Side-chain replacements in a nanobody against a DUF1826 protein

The site on this DUF1826 domain-containing protein from Oceanospirillaceae posed a mixed chemical problem: its helices and adjoining loops placed nonpolar side chains among carboxylates, so a binder had to cover the former without stranding the latter away from water or polar partners. All structures were predicted, and all binding outcomes were computed from them rather than measured.

Target sequence: MAAAELVGSNVYVKSHQSEDNHITGDSPEVLTTIYEEPINLVILQRSLPDEVTSYCQKLVDNNPNFNLRSVLNNQTPTQSLTSLLPNLVGQSAFIEDLALLLDMYSCLFDLGEVGLRLQVLDRAMCPRFHTDKLGCRLVSTYYGQGTEWLGNCGVDRSKLGAGNMGLSDDESGLYPHAASIQQASKGDVVLLKGDGWHGNDGLGAVHRSPALTSGEKRVVVTMDFA

Starting nanobody: QVQLVESGGGLVQAGGSLRLSCAASESISNFNSMGWFRQAPGPEREFVATIRISTDIKYYRNSVKGRFTISRDNAKNTVYLQMNNMKPEDTAVYYCAATRTRSPFLLEKFAYWGQGTQVTVSS

A model of the two together, with the target as the first chain:
């Protein structure tokens, strides 16, 4: 709550937007900050082991249309994943990392089961900036470009969806500058609080899939409540 | 009464290695997760590495990943921390900890603690 509410200045707009609606860190406990009221986006920064990157390269080369959707139990994720993934060099390292992400997500939200999607993409799946209707999604990019997002200070939420009046994201006034667009790095774990989170209607994390050029691929995992 | 007993601490030169052990007084399968936290001069213990006993999923602080390896031996009710390529900033009291909760990295969720073992890395 800021004193500027009383003065109503444009620098201190009536929304009193938090300048920090996102948190970034390099230790797993940062993920729990998603429970803080003003926070709608959290990034756990990570580097991927070379074996994981190599597996993803082989996945792109040998299975360019790979699309896995499954509900996984948090007790035996490694065994379940072995049968669901192509048996390529580096599979065990990739499964180990994916199991770690599954464990993070299920632990953070106290879930017995997790909805998993793992895809090789040749185009943006959701190319327009939007918020999710669900509680909180985990997204991580194993290969290629990471998720793009806008902070509170860089977004006019009235321009989301139908409010864009048919204009593209860069023409609608959704953000003032191309520099407002932030992008997660490969390997980062991104939590995206949605509009379905209790008390967060209209405040979800604003994000989109990155546009891919001809020949460019992306390997992305998402996790949702099952 | 649960007892966790650390061993293997000491003085090491920068770049050297140490292996910490934590022997539990009961089966480690009775815990959800076990691992290591450390406290340098400063206000708080910090997460280092933990392992989820049922699944063998391992968590590491990013600054130690690739240098430290957590492991366990169920038959000996023991958890290990192999610390390689050690740096002066690794100097701390290292505590073994265990939890019966699902939280593998939150300090406040770990109810069982050892007495700590000093690790000193000389430059």

Residues were numbered sequentially along each chain, without an antibody scheme. Every replacement was in the nanobody, and each mutant was compared with its parent, the best design up to that point.

Asp56Gly removed a CDR2 carboxylate that had no persistent contact with the target. Predicted affinity was essentially unchanged, and the parent was kept. Glycine made no lasting contact either, suggesting that this side chain mattered little.

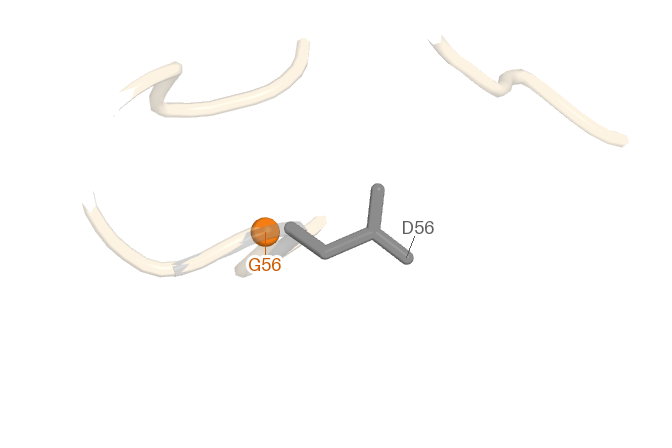
Asp56Gly, with the old side chain gray and the new one orange; target residues, blue in other close-ups, were too distant to draw. Here and below, any dashes link polar atoms that lie close in one sampled model; the discussion ignores those that don't recur across predictions.

Ile57Leu+Arg102Tyr altered two loops. Ile57 in CDR2 had rested on target Leu100 and Asp103, while Arg102 in CDR3 had hydrogen-bonded to target Ser106 and Leu111 and formed a salt bridge with Asp110. The mutant was predicted to bind far worse and was discarded. In a shifted pose, the leucine also reached target Ala99, and the tyrosine lay against target Asp103, Ser106 and Cys107, hydrogen-bonding to the aspartate and serine. Either the altered branching or the bulky ring may have displaced the binder.

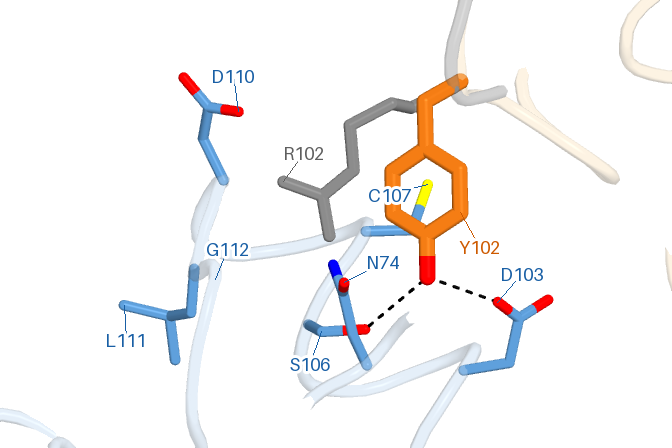
Arg102Tyr among target residues including Asp103, Ser106, Cys107 and Asp110.

Ser54Lys+Thr101Gly changed a CDR2 and a CDR3 residue, neither in steady contact with the target. Predicted affinity increased, and this mutant became the parent. The new residues also stayed clear of the target, but framework Asn62 met target Arg46, and both Asn62 and framework Lys65 hydrogen-bonded to the backbone of target Ser47. Binder Arg102 lost hydrogen bonds to the target's Ser106 side chain and Leu111 backbone. An indirect adjustment of the fit seemed likely, though neither replacement could be credited alone.

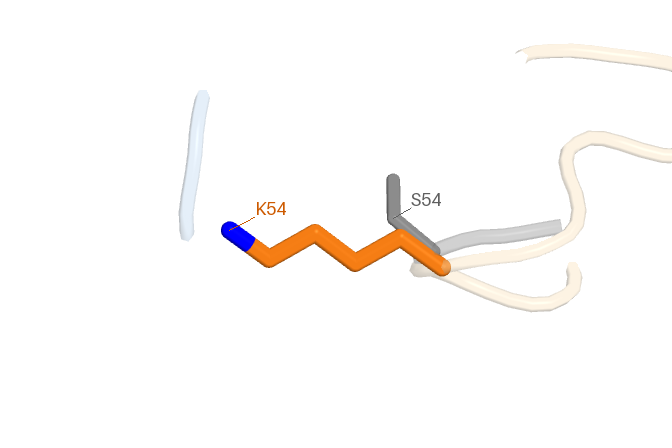
Ser54Lys, with the old binder superimposed on the new pose and no target residue near enough to draw.

Leu107Ile exchanged isomers at a CDR3 position lacking stable target contact. The predicted effect was neutral, and the replacement was not retained. Isoleucine likewise found no partner.

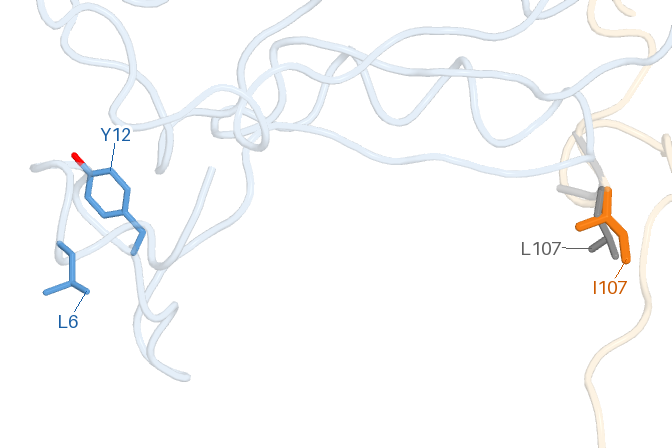
Leu107Ile with target Leu6 and Tyr12.

Ile57Asp put a charge where the binder had touched target Leu100 and Asp103. It came out far behind in the prediction and was dropped. No reliable pose emerged, but a carboxylate would plausibly lose nonpolar contact with the leucine and repel the aspartate.

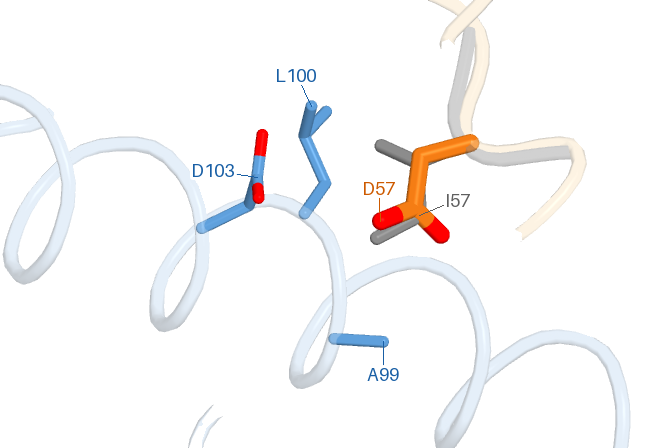
Ile57Asp superimposed on the parent's pose, beside target Ala99, Leu100 and Asp103.

Leu106Ser+Leu107Ile changed adjacent CDR3 residues, of which only Leu106 had contacted the target, at Glu29 and Thr32. The mutant was predicted to bind better, and both replacements were carried forward. The serine only grazed those residues, while the isoleucine settled against target Glu29. Binder Phe105 gained contact with target Thr32 and Cys107, and binder Asn62 with target Gln45, although binder Arg61 lost a hydrogen bond to target Ser27. Because Leu107Ile alone had been neutral, the serine probably contributed, alone or jointly, perhaps by letting the loop resettle.

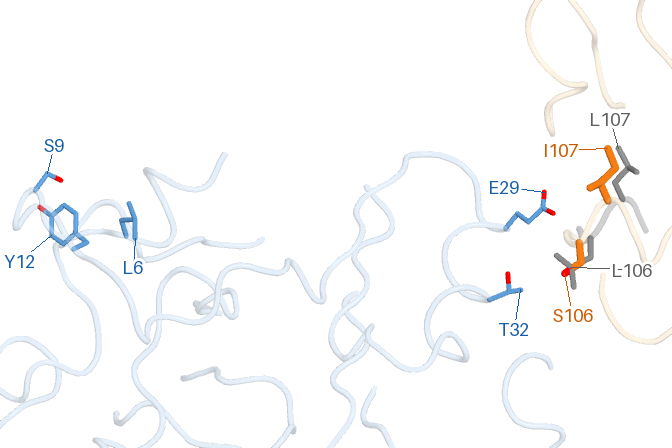
Leu106Ser+Leu107Ile with target Leu6, Ser9, Tyr12, Glu29 and Thr32.

Asn32Asp introduced a charge at a CDR1 position with no lasting target contact. The predicted effect was positive, making this the new parent. The aspartate had no steady partner on the target, yet binder Phe105 gained target Leu31, Met104 and Leu108 while leaving Cys107, and binder Asn62 left target Gln45. Better seating of the ring may have helped, but the contacts did not explain how the replacement caused it.

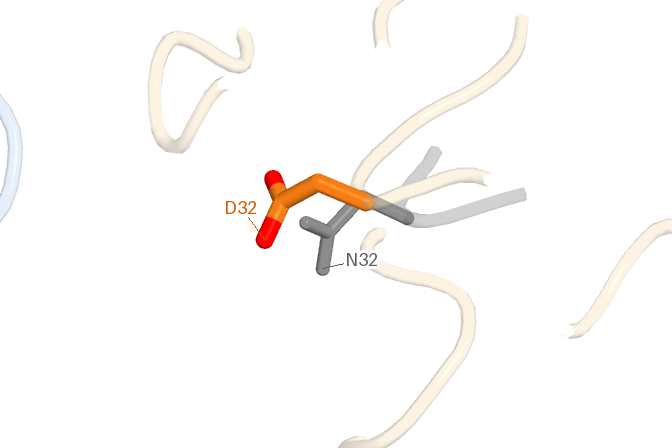
Asn32Asp, with no target residue close enough to show.

Ser106Met lengthened a binder side chain that had only brushed target Thr32. Predicted affinity held level, so serine stayed. Methionine lay against target Thr32 and Leu108, suggesting that extra nonpolar contact here offered little net benefit.

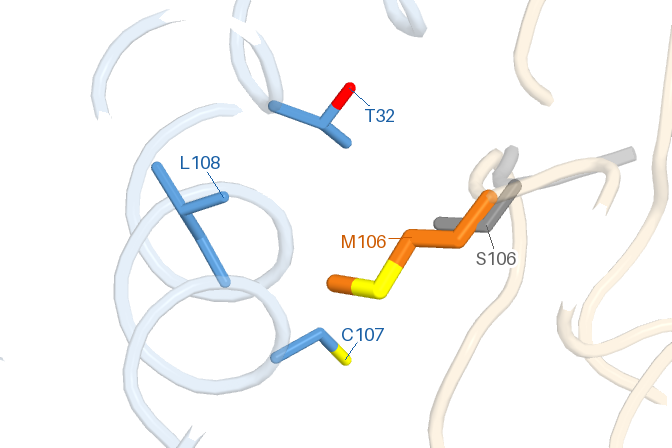
Ser106Met with target Thr32, Cys107 and Leu108.

Ile57Leu+Tyr59Gly changed two CDR2 residues that contacted target Leu100 and Asp103. Tyr59 had also covered target Pro28 and Met104, hydrogen-bonding to Asp103 and the Met104 backbone. Predicted affinity decreased sharply, and the parent was kept. The complex could not be modelled with confidence. Loss of the aromatic ring and its hydroxyl was a likely cause, although the leucine may have contributed.

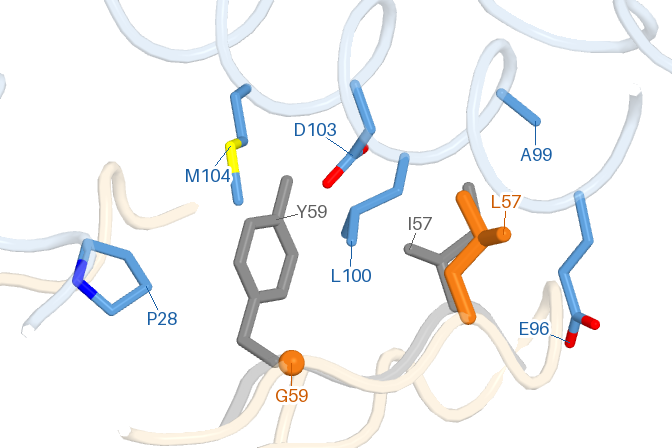
Ile57Leu+Tyr59Gly with target residues including Pro28, Leu100, Asp103 and Met104.

In Arg102Glu+Phe105His, both changes lay in CDR3. The arginine had touched target Cys107, paired with Asp110 and hydrogen-bonded to the Ser106 and Leu111 backbone; the phenylalanine had nestled among target Pro28, Glu29, Leu31, Thr32, Met104 and Leu108. The mutant was predicted to bind far worse and was set aside. Glutamate sat near the like-charged target Asp110, histidine retained only target Pro28, and binder Arg52 no longer packed against target Asp103. Charge repulsion and a more polar ring in a largely nonpolar patch could each have been costly.

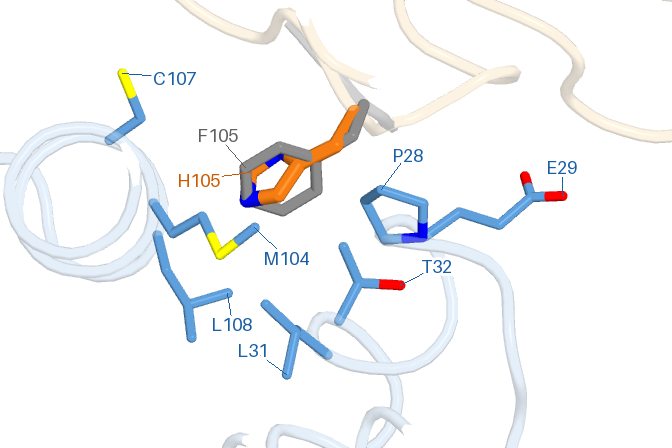
Phe105His with target residues including Pro28, Leu31, Met104 and Leu108.

Arg102Gln substituted a neutral amide for the same arginine, the partner of target Asp110. The mutant came out about even in the prediction, and arginine was retained. Glutamine made only glancing contact with target Cys107, so the salt bridge and backbone hydrogen bonds appeared dispensable. Their loss alone therefore probably did not explain the tyrosine and glutamate mutants.

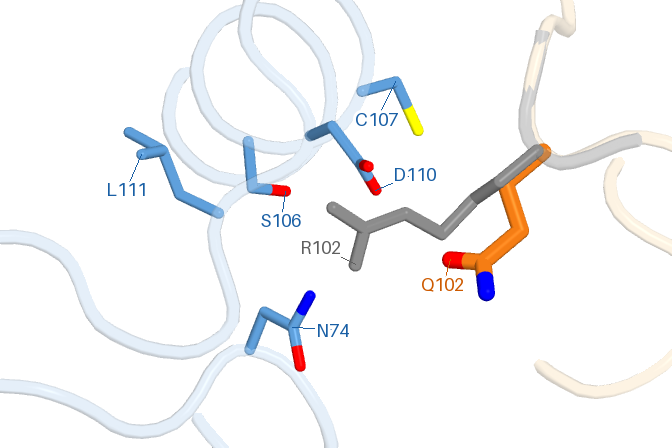
Arg102Gln with target Asn74, Ser106, Cys107, Asp110 and Leu111.

Ile107Leu restored the original residue where isoleucine now scarcely reached target Glu29. Predicted binding was little changed, and isoleucine stayed. The leucine hydrogen-bonded to Glu29 through its own backbone, and the two isomers seemed interchangeable.

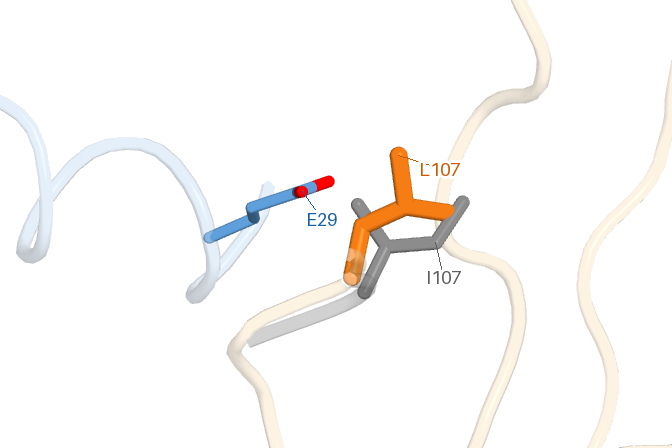
Ile107Leu beside target Glu29.

Arg102Leu+Ile107Lys removed the charge paired with target Asp110 and added one where the binder lightly touched target Glu29. The predicted effect was negative, and neither replacement was kept. Leucine rested on target Cys107, while lysine lay against Glu29, forming a salt bridge and a backbone hydrogen bond. Binder Glu108 also approached target Glu29. That repulsion, or a nonpolar side chain near target Asp110, may have outweighed the new ion pair.

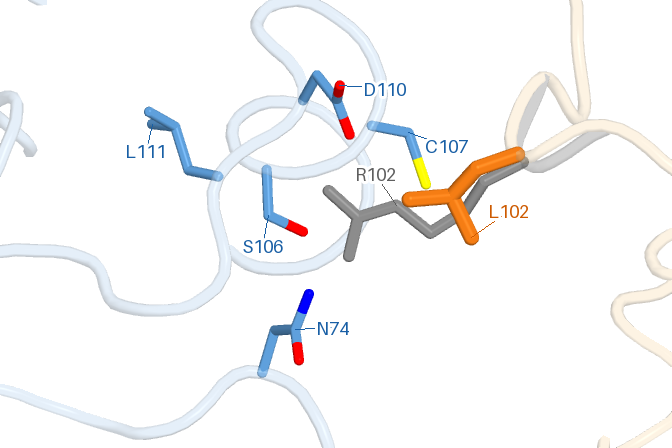
Arg102Leu with target Asn74, Ser106, Cys107, Asp110 and Leu111.

Tyr59Arg replaced the ring that spanned target Pro28, Leu100, Asp103 and Met104. The mutant fell far behind in the prediction and was rejected. It had no dependable pose; presumably a flexible cation could not reproduce the ring's packing and hydrogen bonds, despite the nearby aspartate.

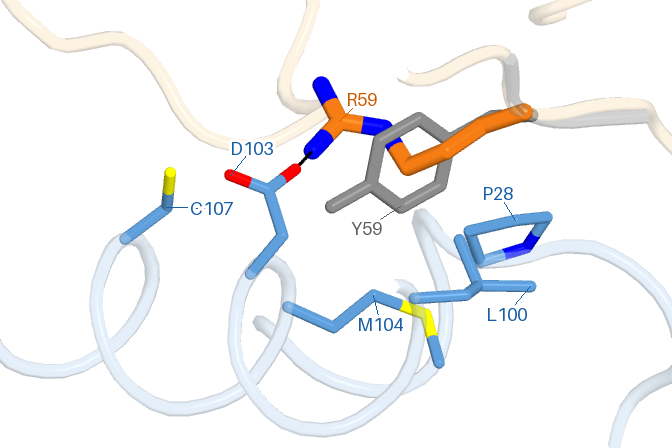
Tyr59Arg with target Pro28, Leu100, Asp103, Met104 and Cys107.

The best design overall was Asn32Asp+Ser54Lys+Thr101Gly+Leu106Ser+Leu107Ile. It had a confidently modelled interface and was predicted to bind far better than the starting nanobody.

Final sequence: QVQLVESGGGLVQAGGSLRLSCAASESISNFDSMGWFRQAPGPEREFVATIRIKTDIKYYRNSVKGRFTISRDNAKNTVYLQMNNMKPEDTAVYYCAATRGRSPFSIEKFAYWGQGTQVTVSS

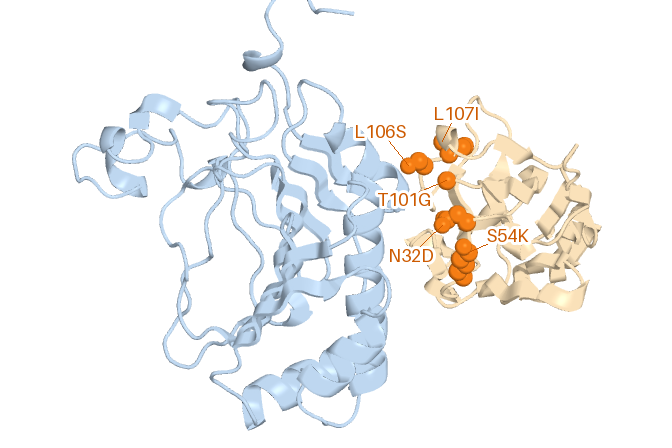
The final complex, with the target pale blue, the binder pale orange and side chains differing from the start as orange spheres.

The predictions favored a binder built around Tyr59, an aromatic residue able to hydrogen-bond to target Asp103 and the Met104 backbone, and nonpolar Ile57 against target Leu100. Binder Phe105 appeared to suit the patch around target Leu31, Met104 and Leu108, although it was never replaced alone. Binder Arg52, paired with target Asp103, and the framework contacts were present but untested. Binder position 102 accepted arginine or glutamine, 106 serine or methionine, and 107 either leucine isomer. Predicted gains came from replacements outside the central contacts, apparently by adjusting how existing side chains sat. The predictions argued against a carboxylate at 57 and the loss of Tyr59 and, less certainly because the replacements were paired, against leucine at 57, histidine at 105, lysine at 107, and acidic or bulky hydrophobic residues at 102.